The target was a glyoxalase-like domain-containing protein from Pseudomonadota.

Target sequence: MSPLPLPSAVVFAKDVARLAAFYEAVAGLVARERAADHVVLETPGFQLVVHGLPKRVAAAIEIGVPPRVREDVPIKLALPVASIAEARRQAAALGGRIAPPARAWEARGFRACDGHDPEGNVFQVRETAGG

Starting minibinder sequence: SEEERAAREERATNELIDAFEAVKDSENGEEKVRRIADAFEEKHSGSETLQNQAFYIFQMYMRQIRQ

Backbone model:
């Protein structure tokens, strides 16, 4: 029996290369495929596809610095990281943000903190809690 | 070639956008947009790029129509 495909999410991007680089650095994902219109990033058990918008749509979008956070989206990507503190430094360096430690919380054996990427998409990072 | 495929895909999504624009404000605009999207998805069933991009364009127009 062939293994099932990995669970996956698609994140749409105005700037595919920049957004892929963000998730590579912040969440340690490994690029399995790079093309002009998408990058397939992978961690054990999960694929994140960073997929380009149609060119006409992308051209009509303006992303500020810092970006406007997209707070009306009822789905949030949650990614495991070795260290939230390191992920926070990487996010800041690459045009995103992870909230300060006071906003972190714990559940189900992990510590979690929300942030946004350089295009304003909200995500969560999770590290193993305690030991 | 990859350049030729990308150009064909860009033309396809531009045509989809134009088709949605033509009907979005009409009576039953939501139904017409859905029918156009379904036909596009069927026509381009072999293209991952077009499936993903059509999904985004469709959602963009549904948000405009449903405001």
């Amino acid at each position: 029996m062939s293994p099932l495909p990995l669970p996956s999410a698609v994140v749409f991007a105005k700037d595919v290369a920049r957004l892929a680089a963000f998730y590579e650095a912040v969440a340690g994902l490994v690029a399995r495929e790079r093309a002009a219109d998408h990058v397939v990033l992978e961690t054990p058990g999960f694929q994140l596809v960073v997929h380009g918008l149609p060119k006409r749509v992308a051209a009509a979008i303006e992303i500020g610095v810092p970006p406007r956070v997209r707070e009306d989206v009822p789905i949030k990507l949650a990614l495991p990281v070795a260290s939230i503190a390191e992920a926070r430094r990487q996010a800041a360096a690459l045009g995103g943000r992870i909230a300060p430690p006071a906003r972190a919380w714990e559940a189900r054996g992990f510590r979690a903190c929300d942030g946004h990427d350089p295009e304003g998409n909200v995500f969560q990072v999770r590290e193993t809690a305690g030991g | 070639s990859e350049e030729e495929r990308a150009a064909r895909e860009e033309r396809a999504t531009n045509e989809l956008i134009d088709a949605f624009e033509a009907v979005k404000d009409s009576e039953n605009g939501e139904e017409k947009v859905r029918r156009i999207a379904d036909a596009f998805e069927e026509k381009h069933s072999g293209s991952e790029t077009l499936q993903n991009q059509a999904f985004y364009i469709f959602q963009m127009y549904m948000r405009q129509i449903r405001q």

All structures and binding effects described here were predicted by computation, and none was measured in an experiment.

The first variant, N14W+N52T+Q53Y+M60W, ranked far worse than the starting design. On binder helix 3, N52 had hydrogen-bonded to target H51, Q53 had bonded to the backbone of target G52, and M60 had rested against target V57. N14, on helix 1, had only grazed target R56. The altered binder could not be placed reliably, so lost hydrogen bonds and crowding by the new aromatic rings both remained possible causes.

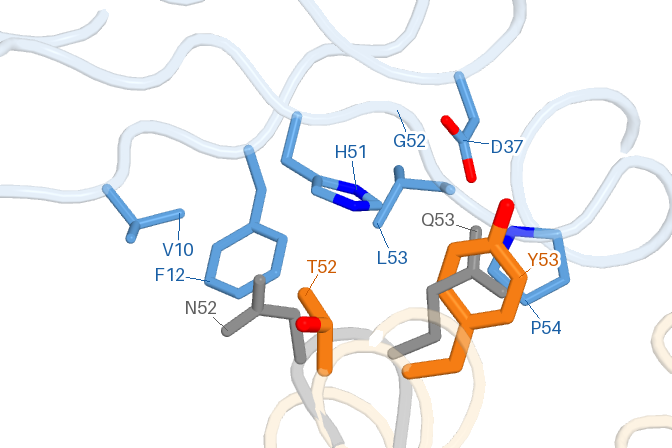
Binder swaps Q53Y+N52T are shown near target F12, H51, G52 and P54, with old side chains in gray, new ones in orange and target residues in blue. Only one of the repeated predictions is pictured each time, with dashes for its possible hydrogen bonds; the text counts only contacts that most of the models share.

N28D+G29A left the ranking essentially unchanged. Binder position 28 lay in a loop and position 29 in helix 2, and neither made a lasting contact with the target before or after the swaps. The starting design remained the current lead.

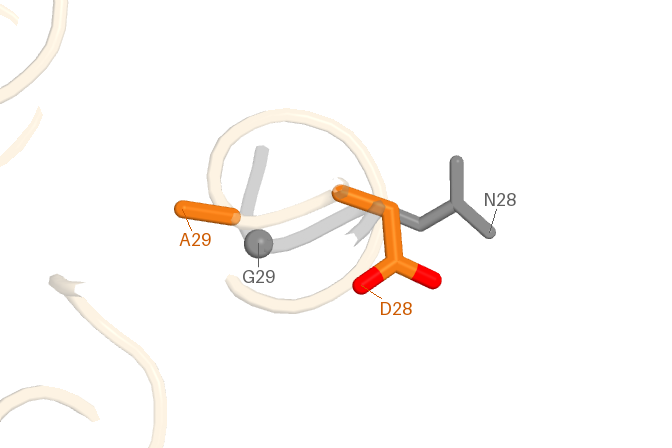
Binder swaps N28D+G29A are shown, with no target residue near enough to draw.

The predicted effect of N14D+E27P was neutral. On binder helix 1, D14 turned a marginal contact with target R56 into a salt bridge, while loop position 27 stayed out of the interface. Binder T13 also settled against target P54, but binder E10 lost its packing with target K55. These changes may have offset one another, and neither swap was kept.

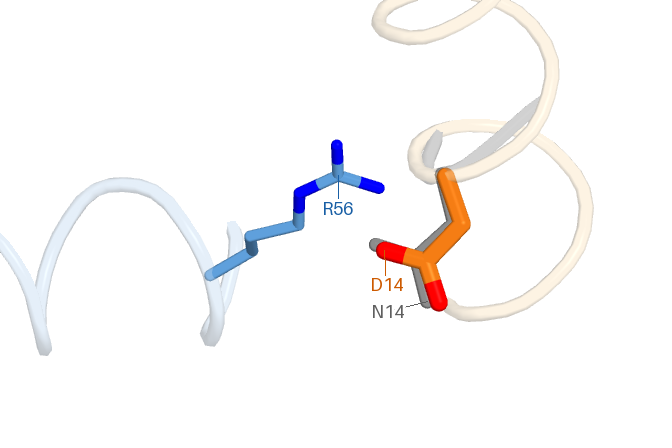
Binder swap N14D is shown beside target R56.

T13N was inferior to the current lead by the score. The threonine, on binder helix 1, had only brushed target P54, yet the asparagine variant had no dependable binding pose. So light a contact did not explain the result, although the more polar asparagine may have been a poorer neighbor for a proline ring.

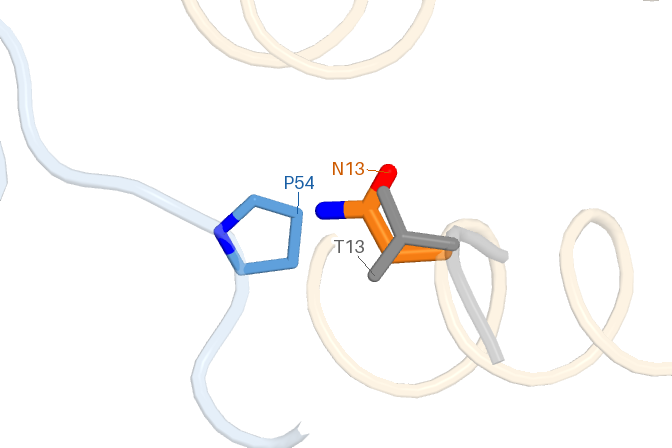
Binder swap T13N appears next to target P54.

I17L+F58L ranked better and became the current lead. On binder helix 1, I17 had lain against target R56 alone, whereas L17 reached both R56 and V57. Leucine branches farther from the backbone than isoleucine, which may have suited it to the nonpolar surface of the valine and the arginine stem. Position 58, on helix 3, had no stable target contact with either side chain. I17L was thus the likelier contributor, but the swaps were not tested apart.

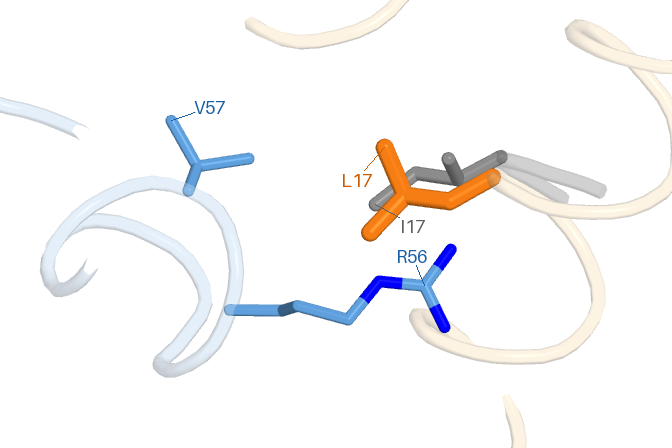
Binder swap I17L is shown with target R56 and V57.

For L17Q+D18W, the predicted effect was strongly negative. In the current lead, these helix 1 neighbors had engaged target R56 in complementary ways: L17 lay against it and target V57, while D18 paired with its positive charge. Glutamine made the first position polar and tryptophan removed the charge from the second. Either change could have explained why the complex was no longer modelled with confidence.

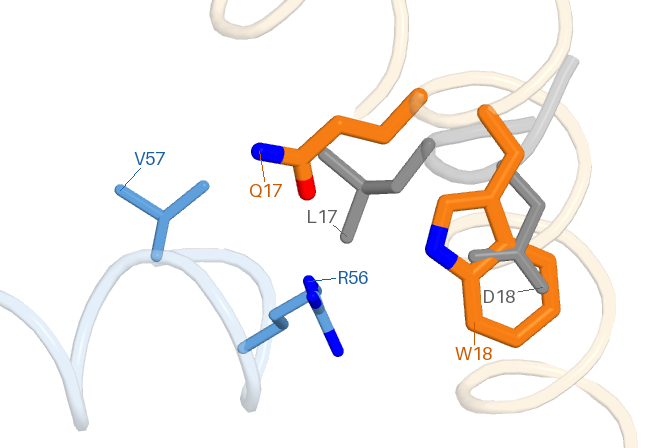
Binder swaps L17Q+D18W are drawn alongside target R56 and V57.

N14M+I57T ranked far below the current lead. I57, on binder helix 3, had covered target P54, while N14 had made only glancing contact with target R56. No trustworthy pose emerged for the variant. Threonine keeps the branching of isoleucine but is smaller and carries a hydroxyl, so poorer nonpolar cover of the proline was a plausible cause, though a role for M14 could not be excluded.

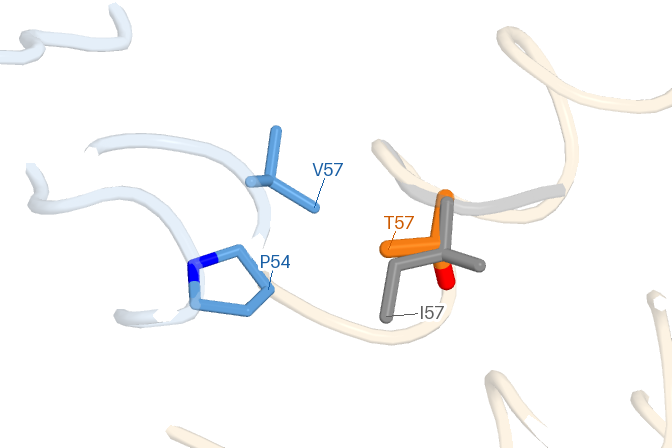
Binder swap I57T is shown near target P54 and V57.

With N52H+Q53F, the ranking hardly moved. Binder H52 still touched target F12 and H51 and now reached V10, but lacked the hydrogen bond that asparagine had made to H51. Binder F53 retained contact with target H51, L53 and P54, but its ring could not bond to the G52 backbone. Added nonpolar contact appeared to compensate for the lost hydrogen bonds, and the pair was not carried forward.

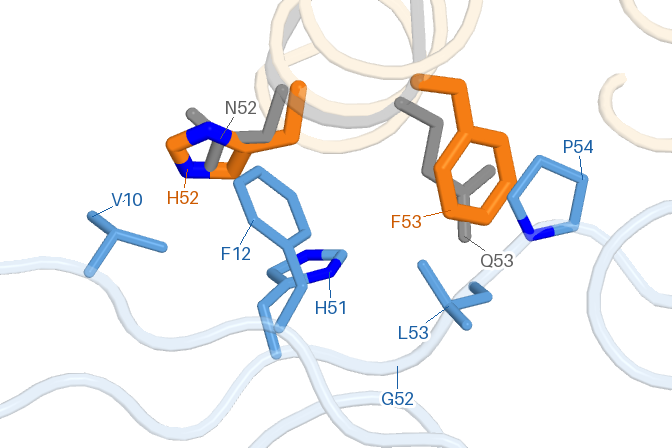
Binder swaps Q53F+N52H appear among target V10, F12, H51, G52, L53 and P54.

By the score, N52R+Y56L was far inferior. Y56, on binder helix 3, had spanned target F12, L53 and V57, with binder N52 meeting the same phenylalanine from one turn away. The variant's placement was too uncertain to assign new contacts. Leucine may have been too short to replace the aromatic ring, and arginine would have brought a long, charged side chain to a largely nonpolar patch.

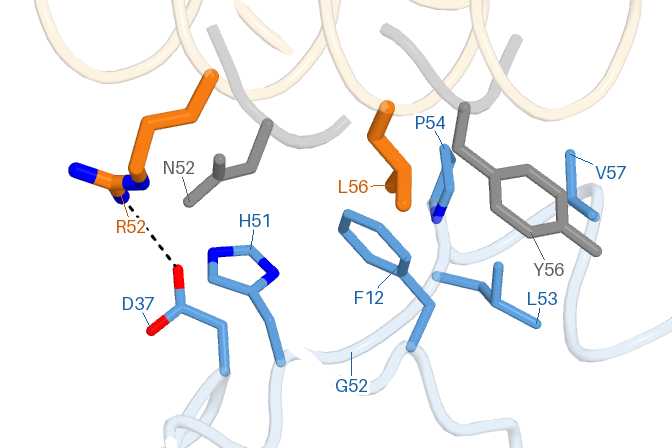
Binder swaps Y56L+N52R are shown with target F12, D37, H51, L53 and V57.

E9N+E10W+T49S+Y56I had a large negative predicted effect. In the current lead, binder E9 sat near the like charge of target D37, binder E10 formed a salt bridge with target K55, and binder T49 hydrogen-bonded to D37. The variant yielded no reliable complex. As in the preceding variant, an aliphatic residue replaced binder Y56, which suggested that its ring mattered, although neither variant isolated that change.

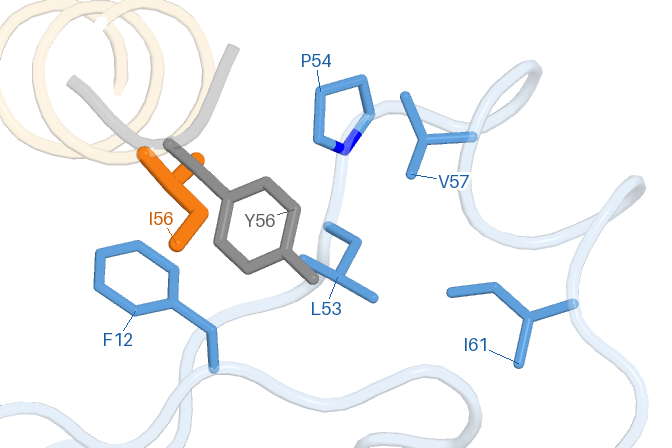
Binder swap Y56I is drawn with target F12, L53, P54, V57 and I61.

E9N+T49S+N52L+Q64E was superior by the score, and all four swaps passed into the current lead. Binder L52 gave up the hydrogen bond to target H51 but fitted against V10, F12 and H51, a surface suited to a hydrophobic side chain. Binder S49 kept the hydrogen bond to target D37 and added one to H51, while position 64 stayed clear of the target.

On helix 1, N9 removed a negative charge from beside target D37. Binder R5 gained a salt bridge to that aspartate, although binder E10 lost its bridge to target K55. Better packing and reduced repulsion could both have helped, and no single swap could be credited. The presence of E9N and T49S here also pointed to E10W or Y56I as the liability in the previous variant.

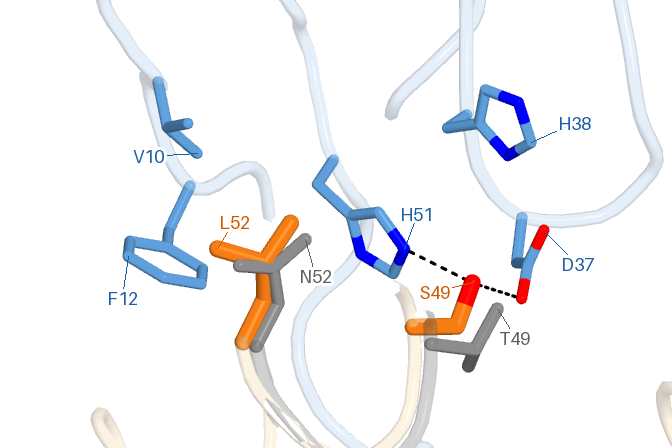
Binder swaps N52L+T49S are shown beside target V10, F12, D37, H38 and H51.

The predicted effect of A6L was positive, and the swap joined the current lead. The alanine, near the start of binder helix 1, had scarcely reached target A36, whereas leucine lay against target D37. The longer side chain probably filled space beside this target loop without adding a charge.

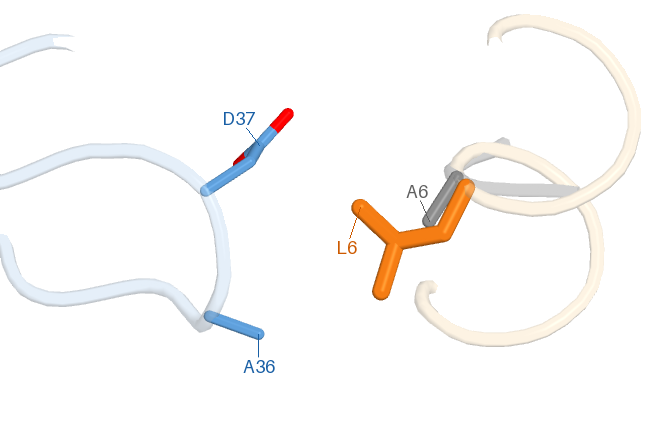
Binder swap A6L appears with target A36 and D37.

L6F ranked far worse. The phenylalanine touched target A36 as well as D37, but on helix 3, binder Q53 lost a hydrogen bond that it made to the backbone of target L53 in the current lead. The bulky, rigid ring may have shifted the binder enough to disturb another part of the interface, so wider local contact brought no advantage.

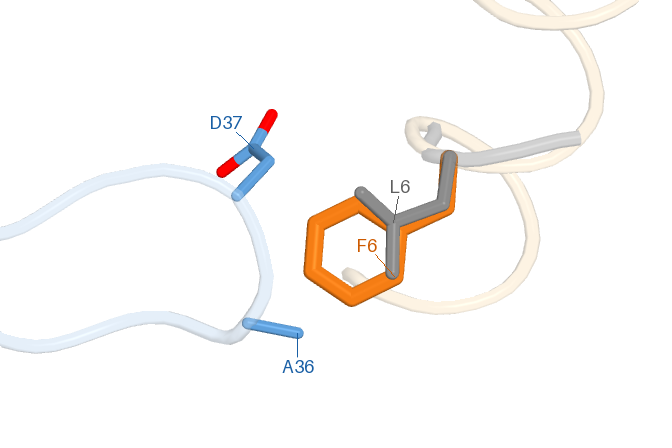
Binder swap L6F is shown against target A36 and D37.

R11A made no appreciable difference by the score and was not retained. Neither arginine nor alanine at this helix 1 position engaged the target consistently, in keeping with a side chain that contributed little to predicted binding.

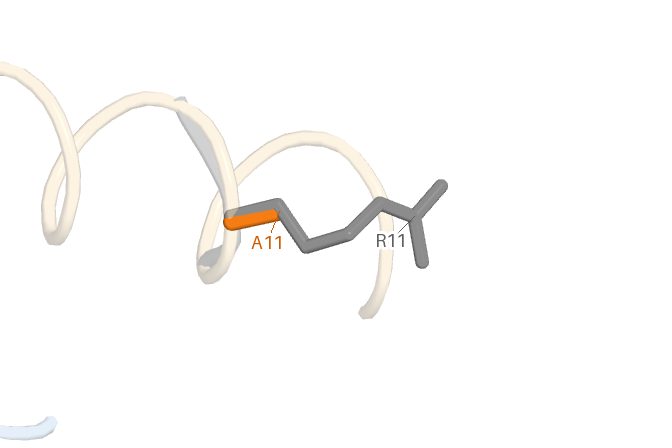
Binder swap R11A is shown, with no target residue close enough to include.

S49N ranked worse than the current lead. The serine, on binder helix 3, had hydrogen-bonded to target H51. Asparagine kept such a bond, pressed against H51 and added a bond to target H38, so the contacts alone did not account for the decline. One possibility was that burying the larger amide cost more than its new interactions returned.

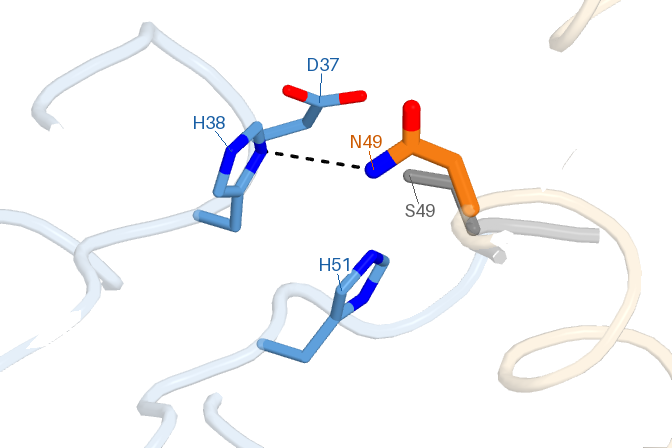
Binder swap S49N is drawn near target D37, H38 and H51.

A strongly negative predicted effect followed from E2F+L52S. On helix 1, binder E2 had hydrogen-bonded to the backbone of target A36, whereas F2 found no regular partner, and the salt bridge from binder R5 to target D37 also disappeared. Binder S52 still met target F12 and H51 but fell short of V10. Both the polar attachment to the loop and the hydrophobic packing were diminished, and their shares in the outcome could not be separated.

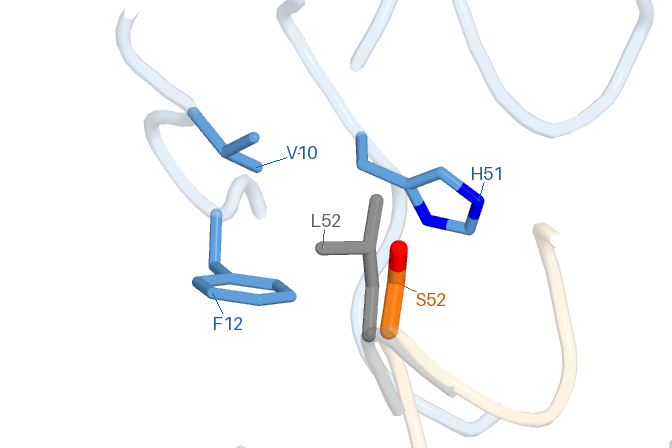
Binder swap L52S is shown with target V10, F12 and H51.

E10S+L52A was far inferior by the score. Binder E10 had lain along target K55, which the shorter serine only skimmed. Binder A52, like S52 before it, kept contact with target F12 and H51 but lost V10. Because a polar and a nonpolar small residue shared this loss, reach at position 52 appeared to matter, although each had come with a second swap.

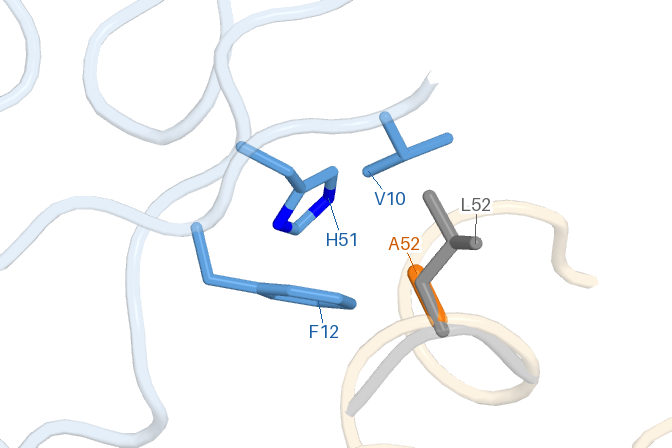
Binder swap L52A appears beside target V10, F12 and H51.

With L6E, the design ranked worse. Leucine had offered target D37 an uncharged surface, whereas glutamate placed a negative charge close to that of the aspartate. Repulsion was the likely cause, consistent with the earlier gain in a variant that removed binder E9 from the same neighborhood.

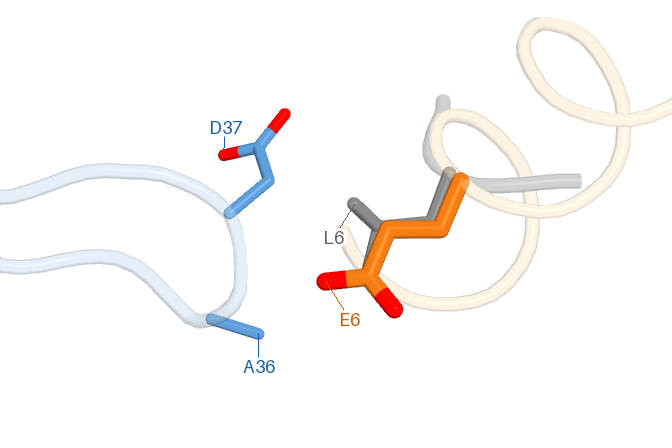
Binder swap L6E is shown next to target A36 and D37.

T13L+S49Y ranked far worse than the current lead. Binder position 13 rested on target P54 as either threonine or leucine. Binder Y49 lay against target H38 and H51 and hydrogen-bonded to H38 instead of H51. Farther along helix 3, Q53 lost its bond to the backbone of target L53, and F55 came away from target F12. The large ring may have levered the helix out of position, which would agree with S49N, but T13L could also have contributed.

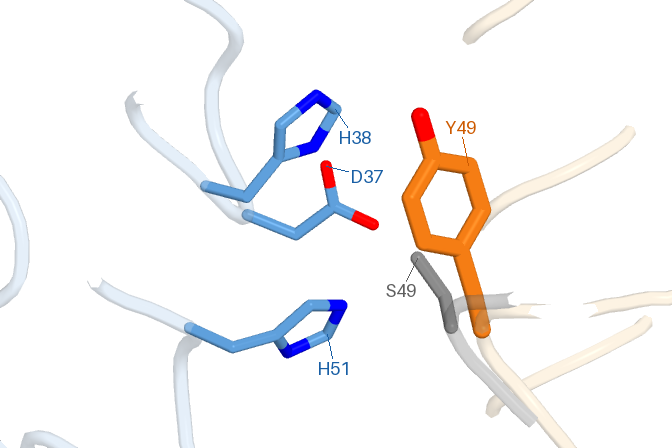
Binder swap S49Y is drawn with target D37, H38 and H51.

The best design overall carried A6L+E9N+I17L+T49S+N52L+F58L+Q64E. It ranked far better than the starting design, and its interface was predicted with confidence.

Final binder sequence: SEEERLARNERATNELLDAFEAVKDSENGEEKVRRIADAFEEKHSGSESLQLQAFYILQMYMREIRQ

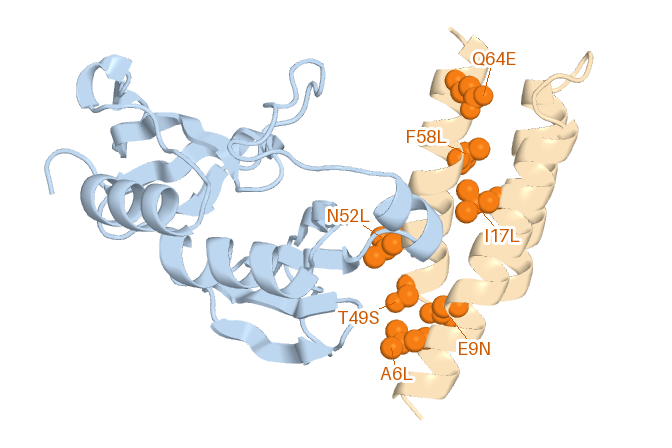
The whole final complex is shown with the target in pale blue, the binder in pale orange and the side chains that differ from the start as orange spheres.

Taken together, the predictions favored a binder whose helix 3 presented a mostly hydrophobic face to the target. Binder L52 covered target V10, F12 and H51, and the aromatic F55 and Y56 met target F12, with the tyrosine extending to L53 and V57. Binder I57 and M60 lay on target P54 and V57, respectively. Polar side chains completed this face: a small serine at 49 bonded to target H51, and a glutamine at 53 bonded to the backbone of target G52 and L53, although phenylalanine there was tolerated together with H52.

On helix 1, the predictions favored leucine at 6 beside target D37 and at 17 against target R56 and V57, with threonine retained at 13 against target P54. Charges complemented the target, with binder R5 paired to D37, binder D18 paired to R56, and a neutral residue at 9. Binder E2 bonded to the backbone of target A36, and binder E10 lay along target K55. The predictions argued against acidic side chains near target D37, phenylalanine at 6, asparagine at 13 and bulkier replacements for serine at 49. With less certainty, because the swaps came in combination, they also argued against shrinking L52, replacing the ring of Y56, or making positions 17 and 57 polar.